Scientist: The target is a LytTR family transcriptional regulator from Sphingobacteriaceae, possibly just one domain of it: MQQLILNSKHVLVFEPSGSKIRIVVLEEGIESVCRKETLKNLKRFLTSKETKIFKGRLQLHKVNDAVEIIVKDKPIAIISTASLEKILNNLQ

The starting nanobody, numbered sequentially along its chain, is: QVQLQESGGGLVQAGGSLRLSCAASGNTSGISSMGWYRQAPGKEREFVAGIYRTLPLYADSVKGRFTISRDNAKNTVYLQMNSLKPEDTAVYYCAAYNSALGDLYWGQGTQVTVSS

Here is the predicted structure of the unmutated complex.
Amino acid sequence: MQQLILNSKHVLVFEPSGSKIRIVVLEEGIESVCRKETLKNLKRFLTSKETKIFKGRLQLHKVNDAVEIIVKDKPIAIISTASLEKILNNLQ
Amino acid sequence: QVQLQESGGGLVQAGGSLRLSCAASGNTSGISSMGWYRQAPGKEREFVAGIYRTLPLYADSVKGRFTISRDNAKNTVYLQMNSLKPEDTAVYYCAAYNSALGDLYWGQGTQVTVSS
Repeated sequence: MQQLILNSKHVLVFEPSGSKIRIVVLEEGIESVCRKETLKNLKRFLTSKETKIFKGRLQLHKVNDAVEIIVKDKPIAIISTASLEKILNNLQ
Repeated sequence: QVQLQESGGGLVQAGGSLRLSCAASGNTSGISSMGWYRQAPGKEREFVAGIYRTLPLYADSVKGRFTISRDNAKNTVYLQMNSLKPEDTAVYYCAAYNSALGDLYWGQGTQVTVSS
């Protein structure tokens, strides 16, 4: 399980879930939203020209060298693409 | 549905300790996280501590004094409260999130009173 503190209220968690990665946003210690995706597709998103991945309550939007985290249609944090790549490499 | 039952509240002098328990029953297999919130009279409910799987998280006001732990076999979360202060006086509520059902559940609350 890998984690990234986003701000005073939010933590981003990546955990193995079968053949996929379960991506979870915690709000004040409690799960708010989640999404499952393959590690392969997550890595592909980082290097592709597509600016958005996922539809629904959790979305990731690329902006330059950063990734904006959208929860329930609200941007809650921005992290660097490098930070996300490092997390994904540690899940291999 | 999930039912939550808090216990362990009471009256204690400042500097003392209490241990709260929250037992979950019903459809407990999907519970991914449990936590504690508190509400003092005339104030909004505030986060105290939470545990996602085995990852504990704390409000700044309780770090180093309170410890959250979880016994999955008993479907129970505990809050060990040390070095209690009068400002810790509140009704303490247990919460649990069931990721399979997509719902957040609340207990009825237990009173903690810290006298000076």

Colleague: All structures and outcomes here are computed predictions, plausible but unverified by measurement.

Scientist: What does Tyr97Ser do in the nanobody's CDR3?

Colleague: Predicted affinity is lower. Tyr97 rests against the target's Ile30 and Glu31, and with serine the model cannot place the nanobody reliably. Such a short side chain probably cannot cover the surface that the ring does. The starting design remains the template, meaning the best so far.

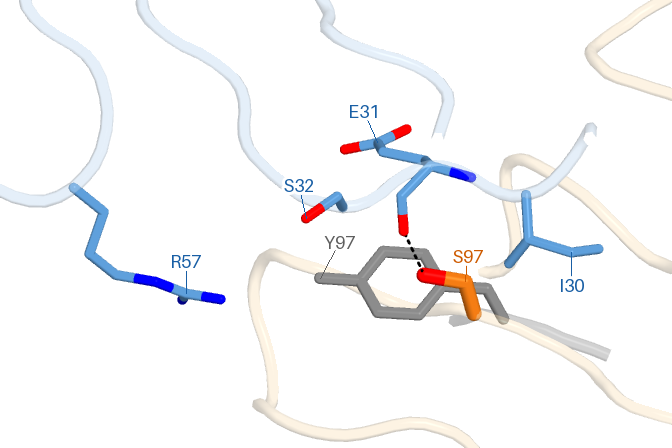
Tyr97Ser beside target Ile30, Glu31, Ser32 and Arg57, with the old side chain gray, the new one orange and target residues blue. Only one of the repeated predictions is pictured each time, with dashes for its possible hydrogen bonds; the text goes by what most predictions agree on, which may be fewer bonds.

Scientist: And Ser33Asn, in CDR1?

Colleague: Predicted binding is improved. Ser33 lies against target Ile30 and hydrogen-bonds to the backbone of Glu31. Asparagine keeps both contacts, and its longer amide also reaches the target's Gly29 backbone, which may explain the gain. Elsewhere, the nanobody's Leu104 meets Ile30, while its Ser32 loses a hydrogen bond to Glu31 and its Leu57 leaves target Val11. This mutant becomes the template.

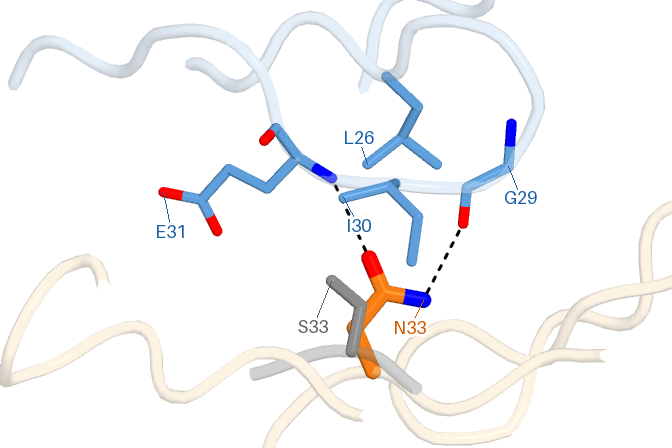
Ser33Asn with target Leu26, Gly29, Ile30 and Glu31.

Scientist: What happens with Leu104Trp in CDR3?

Colleague: It is predicted to destabilize the complex greatly. Leucine sits against target Ile30, whereas the tryptophan mutant has no dependable binding position. The bulky indole may not fit there, so Leu104 stays.

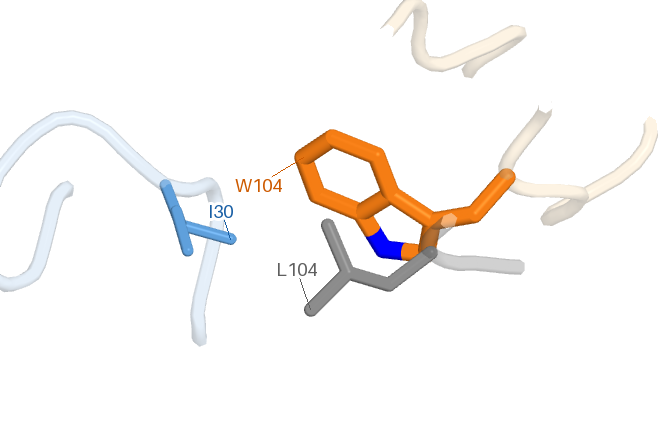
Leu104Trp next to target Ile30.

Scientist: Back at position 97, how does Tyr97Leu fare?

Colleague: Predicted affinity is much lower, and the arrangement of the complex becomes uncertain. Leucine is hydrophobic but lacks tyrosine's reach and flat face. Taken with the serine result, this suggests that covering target Ile30 and Glu31 depends on shape as well as greasiness. The template keeps Tyr97.

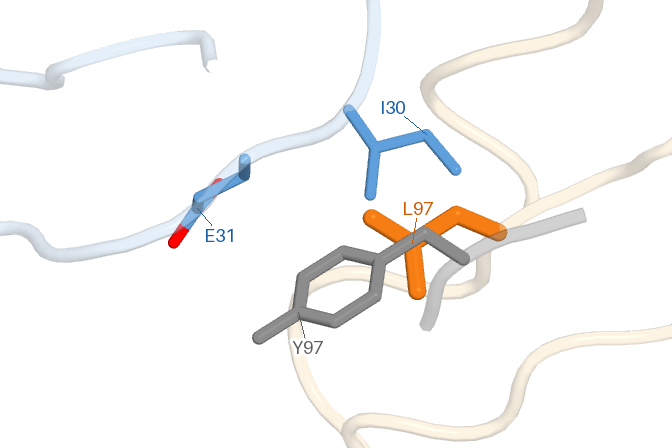
Leucine replacing Tyr97 near target Ile30 and Glu31.

Scientist: What about Met34Asn in CDR1?

Colleague: Predicted binding is greatly improved. Met34 has no lasting contact with the target, and asparagine only grazes its Gly29 and Ile30. The nanobody's Arg53 now lies against target Glu15 and Leu57 regains Val11, though Leu104 eases away from Ile30. These shifts hardly explain so large a gain. Position 34 usually faces a nanobody's core, so the change may alter how CDR1 sits. Asn34 is carried forward.

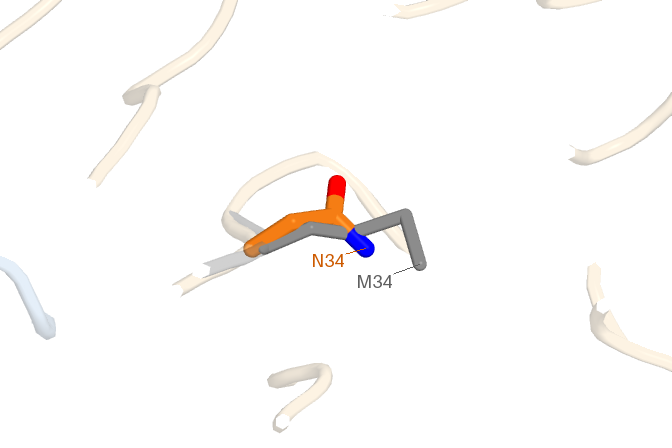
Met34Asn, with no target residue close enough to draw.

Scientist: Suppose we now restore the original serine with Asn33Ser?

Colleague: Predicted binding is reduced. Serine still touches target Ile30 and bonds to the Glu31 backbone, but the bond to Gly29 disappears. The nanobody's Ser32 regains its hydrogen bond to Glu31, while Ser99 loses one to that residue and Arg53 fits less closely against target Glu15. Asparagine is thus favored in both backgrounds, probably because it bridges two backbone sites, and it stays.

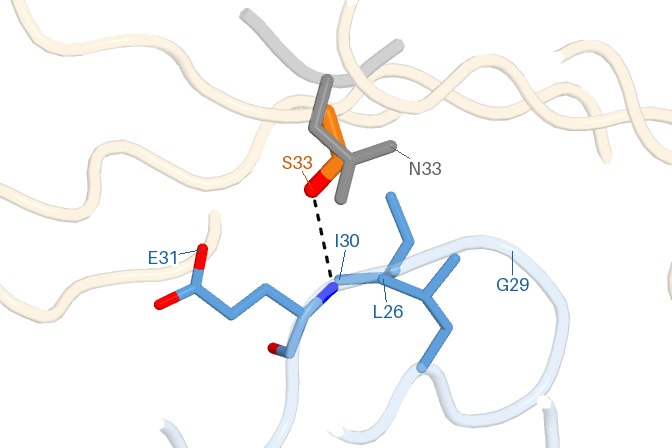
Asn33Ser among target Leu26, Gly29, Ile30 and Glu31.

Scientist: How does Gly35Pro + Tyr52Thr + Arg53Met compare, across CDR1 and CDR2?

Colleague: Predicted affinity is far lower, with no trustworthy placement on the target. In the template, Gly35 brushes target Ile30. Tyr52 spreads over the target's Met1, Val13, Glu15, Val24 and Leu26 and hydrogen-bonds to Glu15 and Arg22, while Arg53 forms a salt bridge with Glu15, despite the like charge of Arg22 nearby. Threonine removes the ring, methionine removes the charge and proline constrains the backbone. Any of these could be responsible, and none is kept.

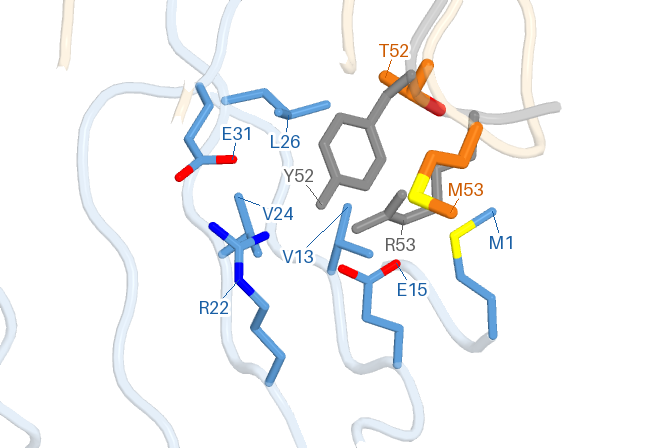
Tyr52Thr and Arg53Met laid onto the template's pose, with target Met1, Val13, Glu15, Arg22, Val24, Leu26 and Glu31.

Scientist: And Pro56Leu, in CDR2?

Colleague: Predicted binding is essentially unchanged. Neither proline nor leucine makes a persistent contact with the target, which may be why the swap is tolerated. The nanobody's Arg53 merely trades its packing against target Glu15 for Met1. The template retains proline.

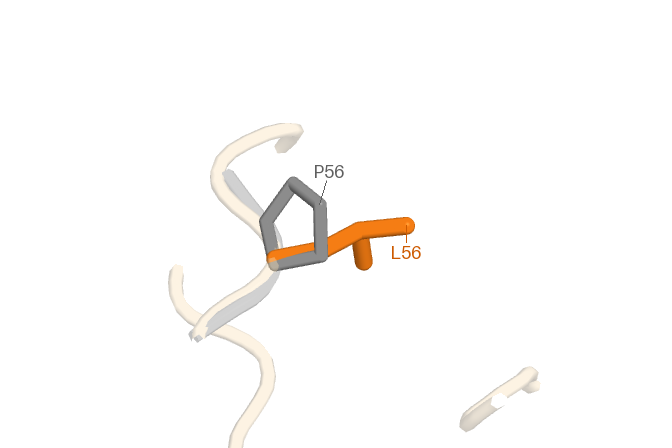
Pro56Leu, with no target residue within drawing range.

Scientist: What comes of Asn33Ser + Asn98Asp + Asp103Pro, in CDR1 and CDR3?

Colleague: The combination is predicted to destabilize the complex severely, leaving the binding geometry unresolved. Asn33Ser is already unfavorable alone, where it gives up the bond to target Gly29. The nanobody's Asn98 and Asp103 have no regular target contacts, but moving a negative charge and adding proline could reshape CDR3. Their separate effects are unknown, and the template stands.

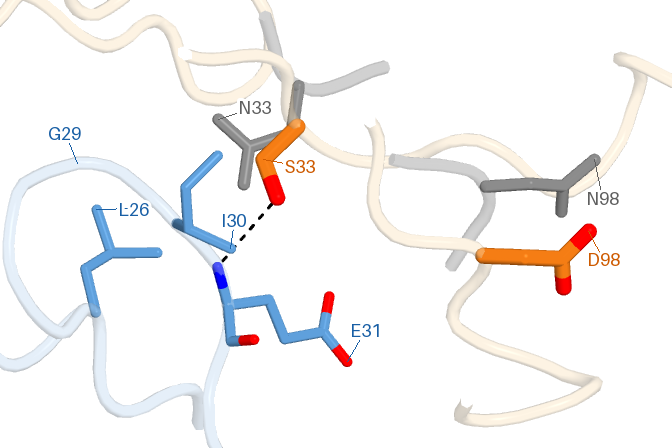
Asn33Ser and Asn98Asp, shown with target Leu26, Gly29, Ile30 and Glu31.

Scientist: What does Tyr52His do by itself?

Colleague: Predicted affinity is sharply lower, and the model no longer settles on a bound position. Histidine is aromatic too, but smaller and more polar. It probably cannot both cover the target's hydrophobic patch around Val13, Val24 and Leu26 and reach Glu15 and Arg22, as tyrosine does with its ring and hydroxyl. Tyr52 remains.

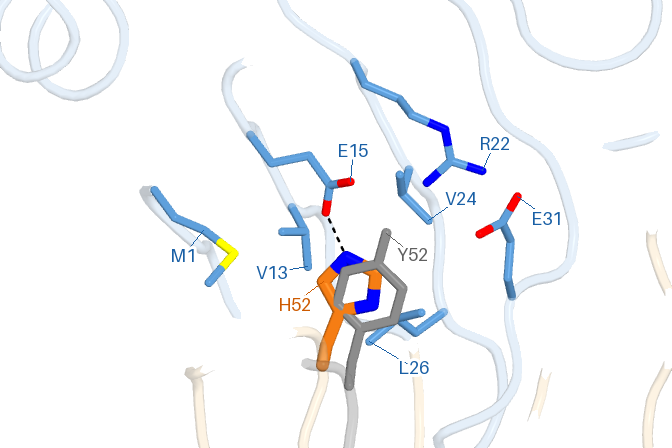
Tyr52His facing target Met1, Val13, Glu15, Arg22, Val24, Leu26 and Glu31.

Scientist: Further along CDR2, what about Leu55Tyr?

Colleague: Predicted binding is strongly reduced. Leu55 nestles against Met1 and Gln3 at the target's N-terminal end, but with tyrosine no convincing complex emerges. A longer, rigid ring may crowd that spot, so leucine is retained.

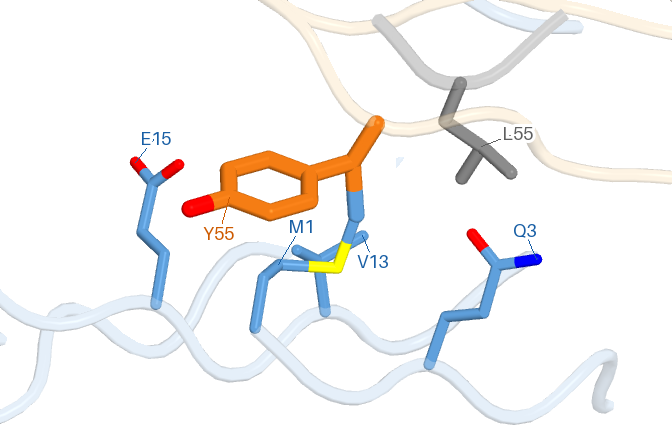
Leu55Tyr near target Met1, Gln3, Val13 and Glu15.

Scientist: How does Ser29Phe + Ser32Val + Pro56Leu turn out, in CDR1 and CDR2?

Colleague: Together they are predicted to stabilize the complex. None of these nanobody positions holds a steady target contact before or after, so the contacts offer no explanation. Pro56Leu alone is neutral, which hints at the two hydrophobic changes in CDR1, perhaps through loop shape, but neither is tested separately. All three enter the template.

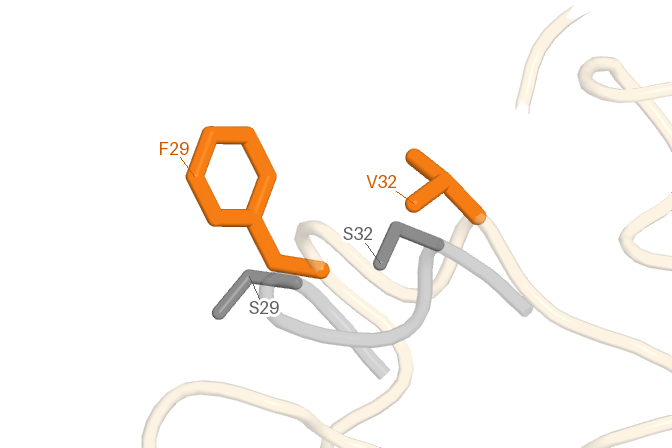
Ser29Phe and Ser32Val, with no target residue near enough to show.

Scientist: And Thr54Pro in CDR2?

Colleague: Predicted affinity is much lower, and the nanobody's placement becomes unreliable. Thr54 only skims target Met1, so little direct contact is at stake. More likely, proline restricts the backbone and disturbs the loop that presents Tyr52, Arg53 and Leu55. Threonine stays.

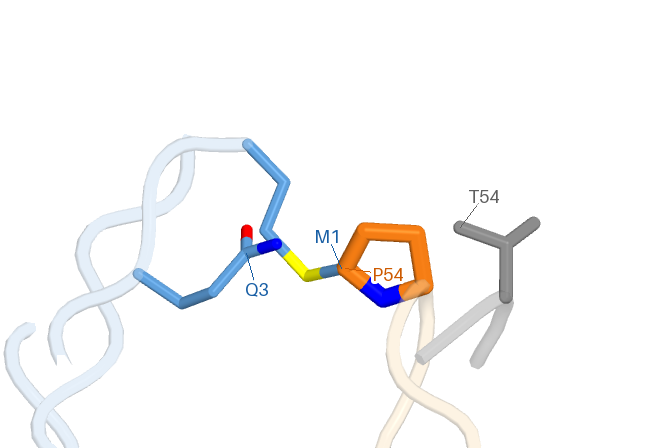
Thr54Pro overlaid on the template's pose, beside target Met1 and Gln3.

Scientist: What is the effect of Leu104Glu in CDR3?

Colleague: Predicted binding is reduced. In this template, leucine makes only glancing contact with target Ile30, and so does glutamate. The nanobody's Ser99 gains a hydrogen bond to target Arg22, evidently without compensating. A charge may be unwelcome beside hydrophobic Ile30, and with the tryptophan result, a medium-sized nonpolar residue seems to suit this position. Leucine is kept.

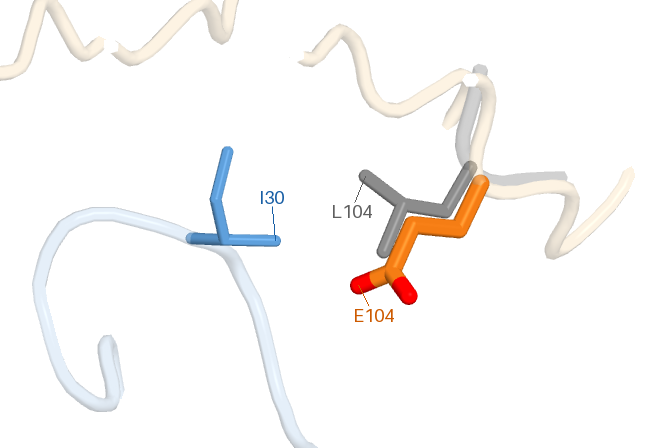
Leu104Glu alongside target Ile30.

Scientist: What about Asn34Gln in CDR1?

Colleague: Predicted affinity is about the same. Asparagine lightly touches target Gly29 and Ile30, and glutamine, one carbon longer, only Ile30. Either amide seems to serve, which fits an indirect role for this position. The template keeps Asn34.

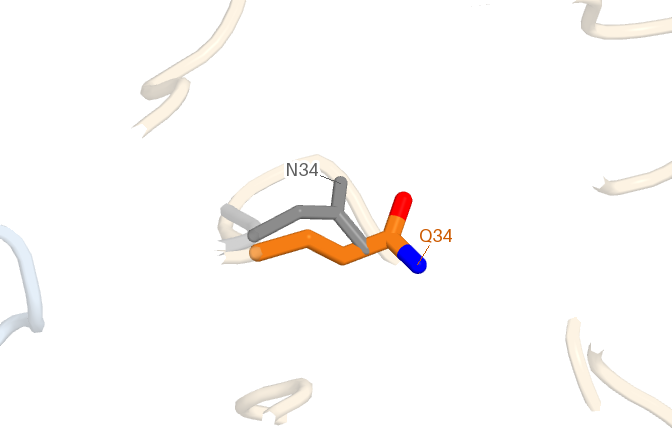
Asn34Gln, with no target residue close enough to appear.

Scientist: And Tyr52Trp + Thr54Val + Tyr97Trp, in CDR2 and CDR3?

Colleague: This mutant is predicted to destabilize the complex heavily, and it has no well-defined bound position. Tryptophan at 52 lacks the hydroxyl suited to target Glu15 and Arg22, and at 97 it puts a larger ring where tyrosine meets Ile30 and Glu31. Valine removes the hydroxyl of Thr54, at the fringe of target Met1. The loss cannot be assigned to one change, and all three are dropped.

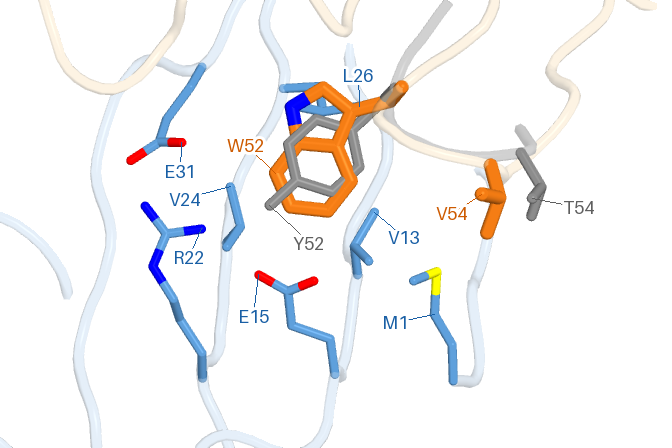
Tyr52Trp and Thr54Val with target Met1, Val13, Glu15, Arg22, Val24, Leu26 and Glu31.

Scientist: Which design is best overall?

Colleague: The one carrying Ser29Phe + Ser32Val + Ser33Asn + Met34Asn + Pro56Leu. Its predicted affinity is much higher than the starting nanobody's, and its interface is modelled with confidence: QVQLQESGGGLVQAGGSLRLSCAASGNTFGIVNNGWYRQAPGKEREFVAGIYRTLLLYADSVKGRFTISRDNAKNTVYLQMNSLKPEDTAVYYCAAYNSALGDLYWGQGTQVTVSS

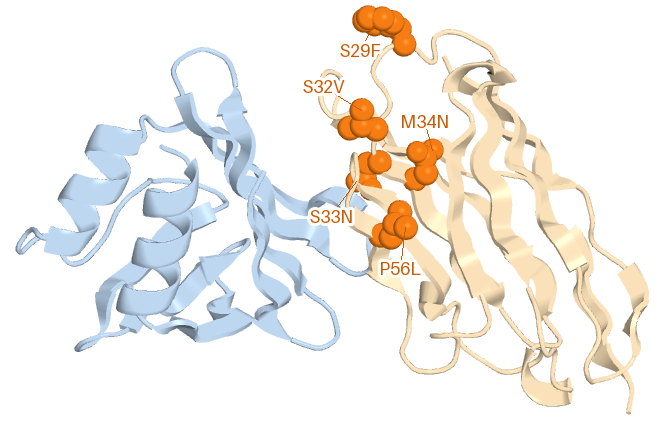
The whole final complex, with the target pale blue, the nanobody pale orange and side chains that differ from the start as orange spheres.

Scientist: So what does this target want from a binder?

Colleague: The predictions favor covering two neighboring areas. On the target's strands, the nanobody's Tyr52 supplies a ring for Val13, Val24, Leu26 and nearby Met1, and hydrogen-bonds to Glu15 and Arg22. Beside it, positively charged Arg53 pairs with target Glu15, while Leu55 and Leu57 give aliphatic contacts to target Gln3 and Val11.

Along the target's stretch from Glu28 to Glu31, the predictions favor backbone hydrogen bonds and packing around Ile30. The nanobody's Asn33 bonds to the Gly29 and Glu31 backbones, Tyr97 covers Ile30 and Glu31, and Ser99 bonds to Glu31. From the framework, Tyr37 bonds to the Glu28 backbone and touches Ile30, and Phe47 lies over Glu28 and Gly29, though neither is varied here.

Away from the main contacts, an amide at nanobody position 34 is favored over methionine, as is the combination of Phe29, Val32 and Leu56. The predictions argue against smaller replacements for Tyr52 or Tyr97, tyrosine at 55, tryptophan or glutamate at 104, and proline at 54.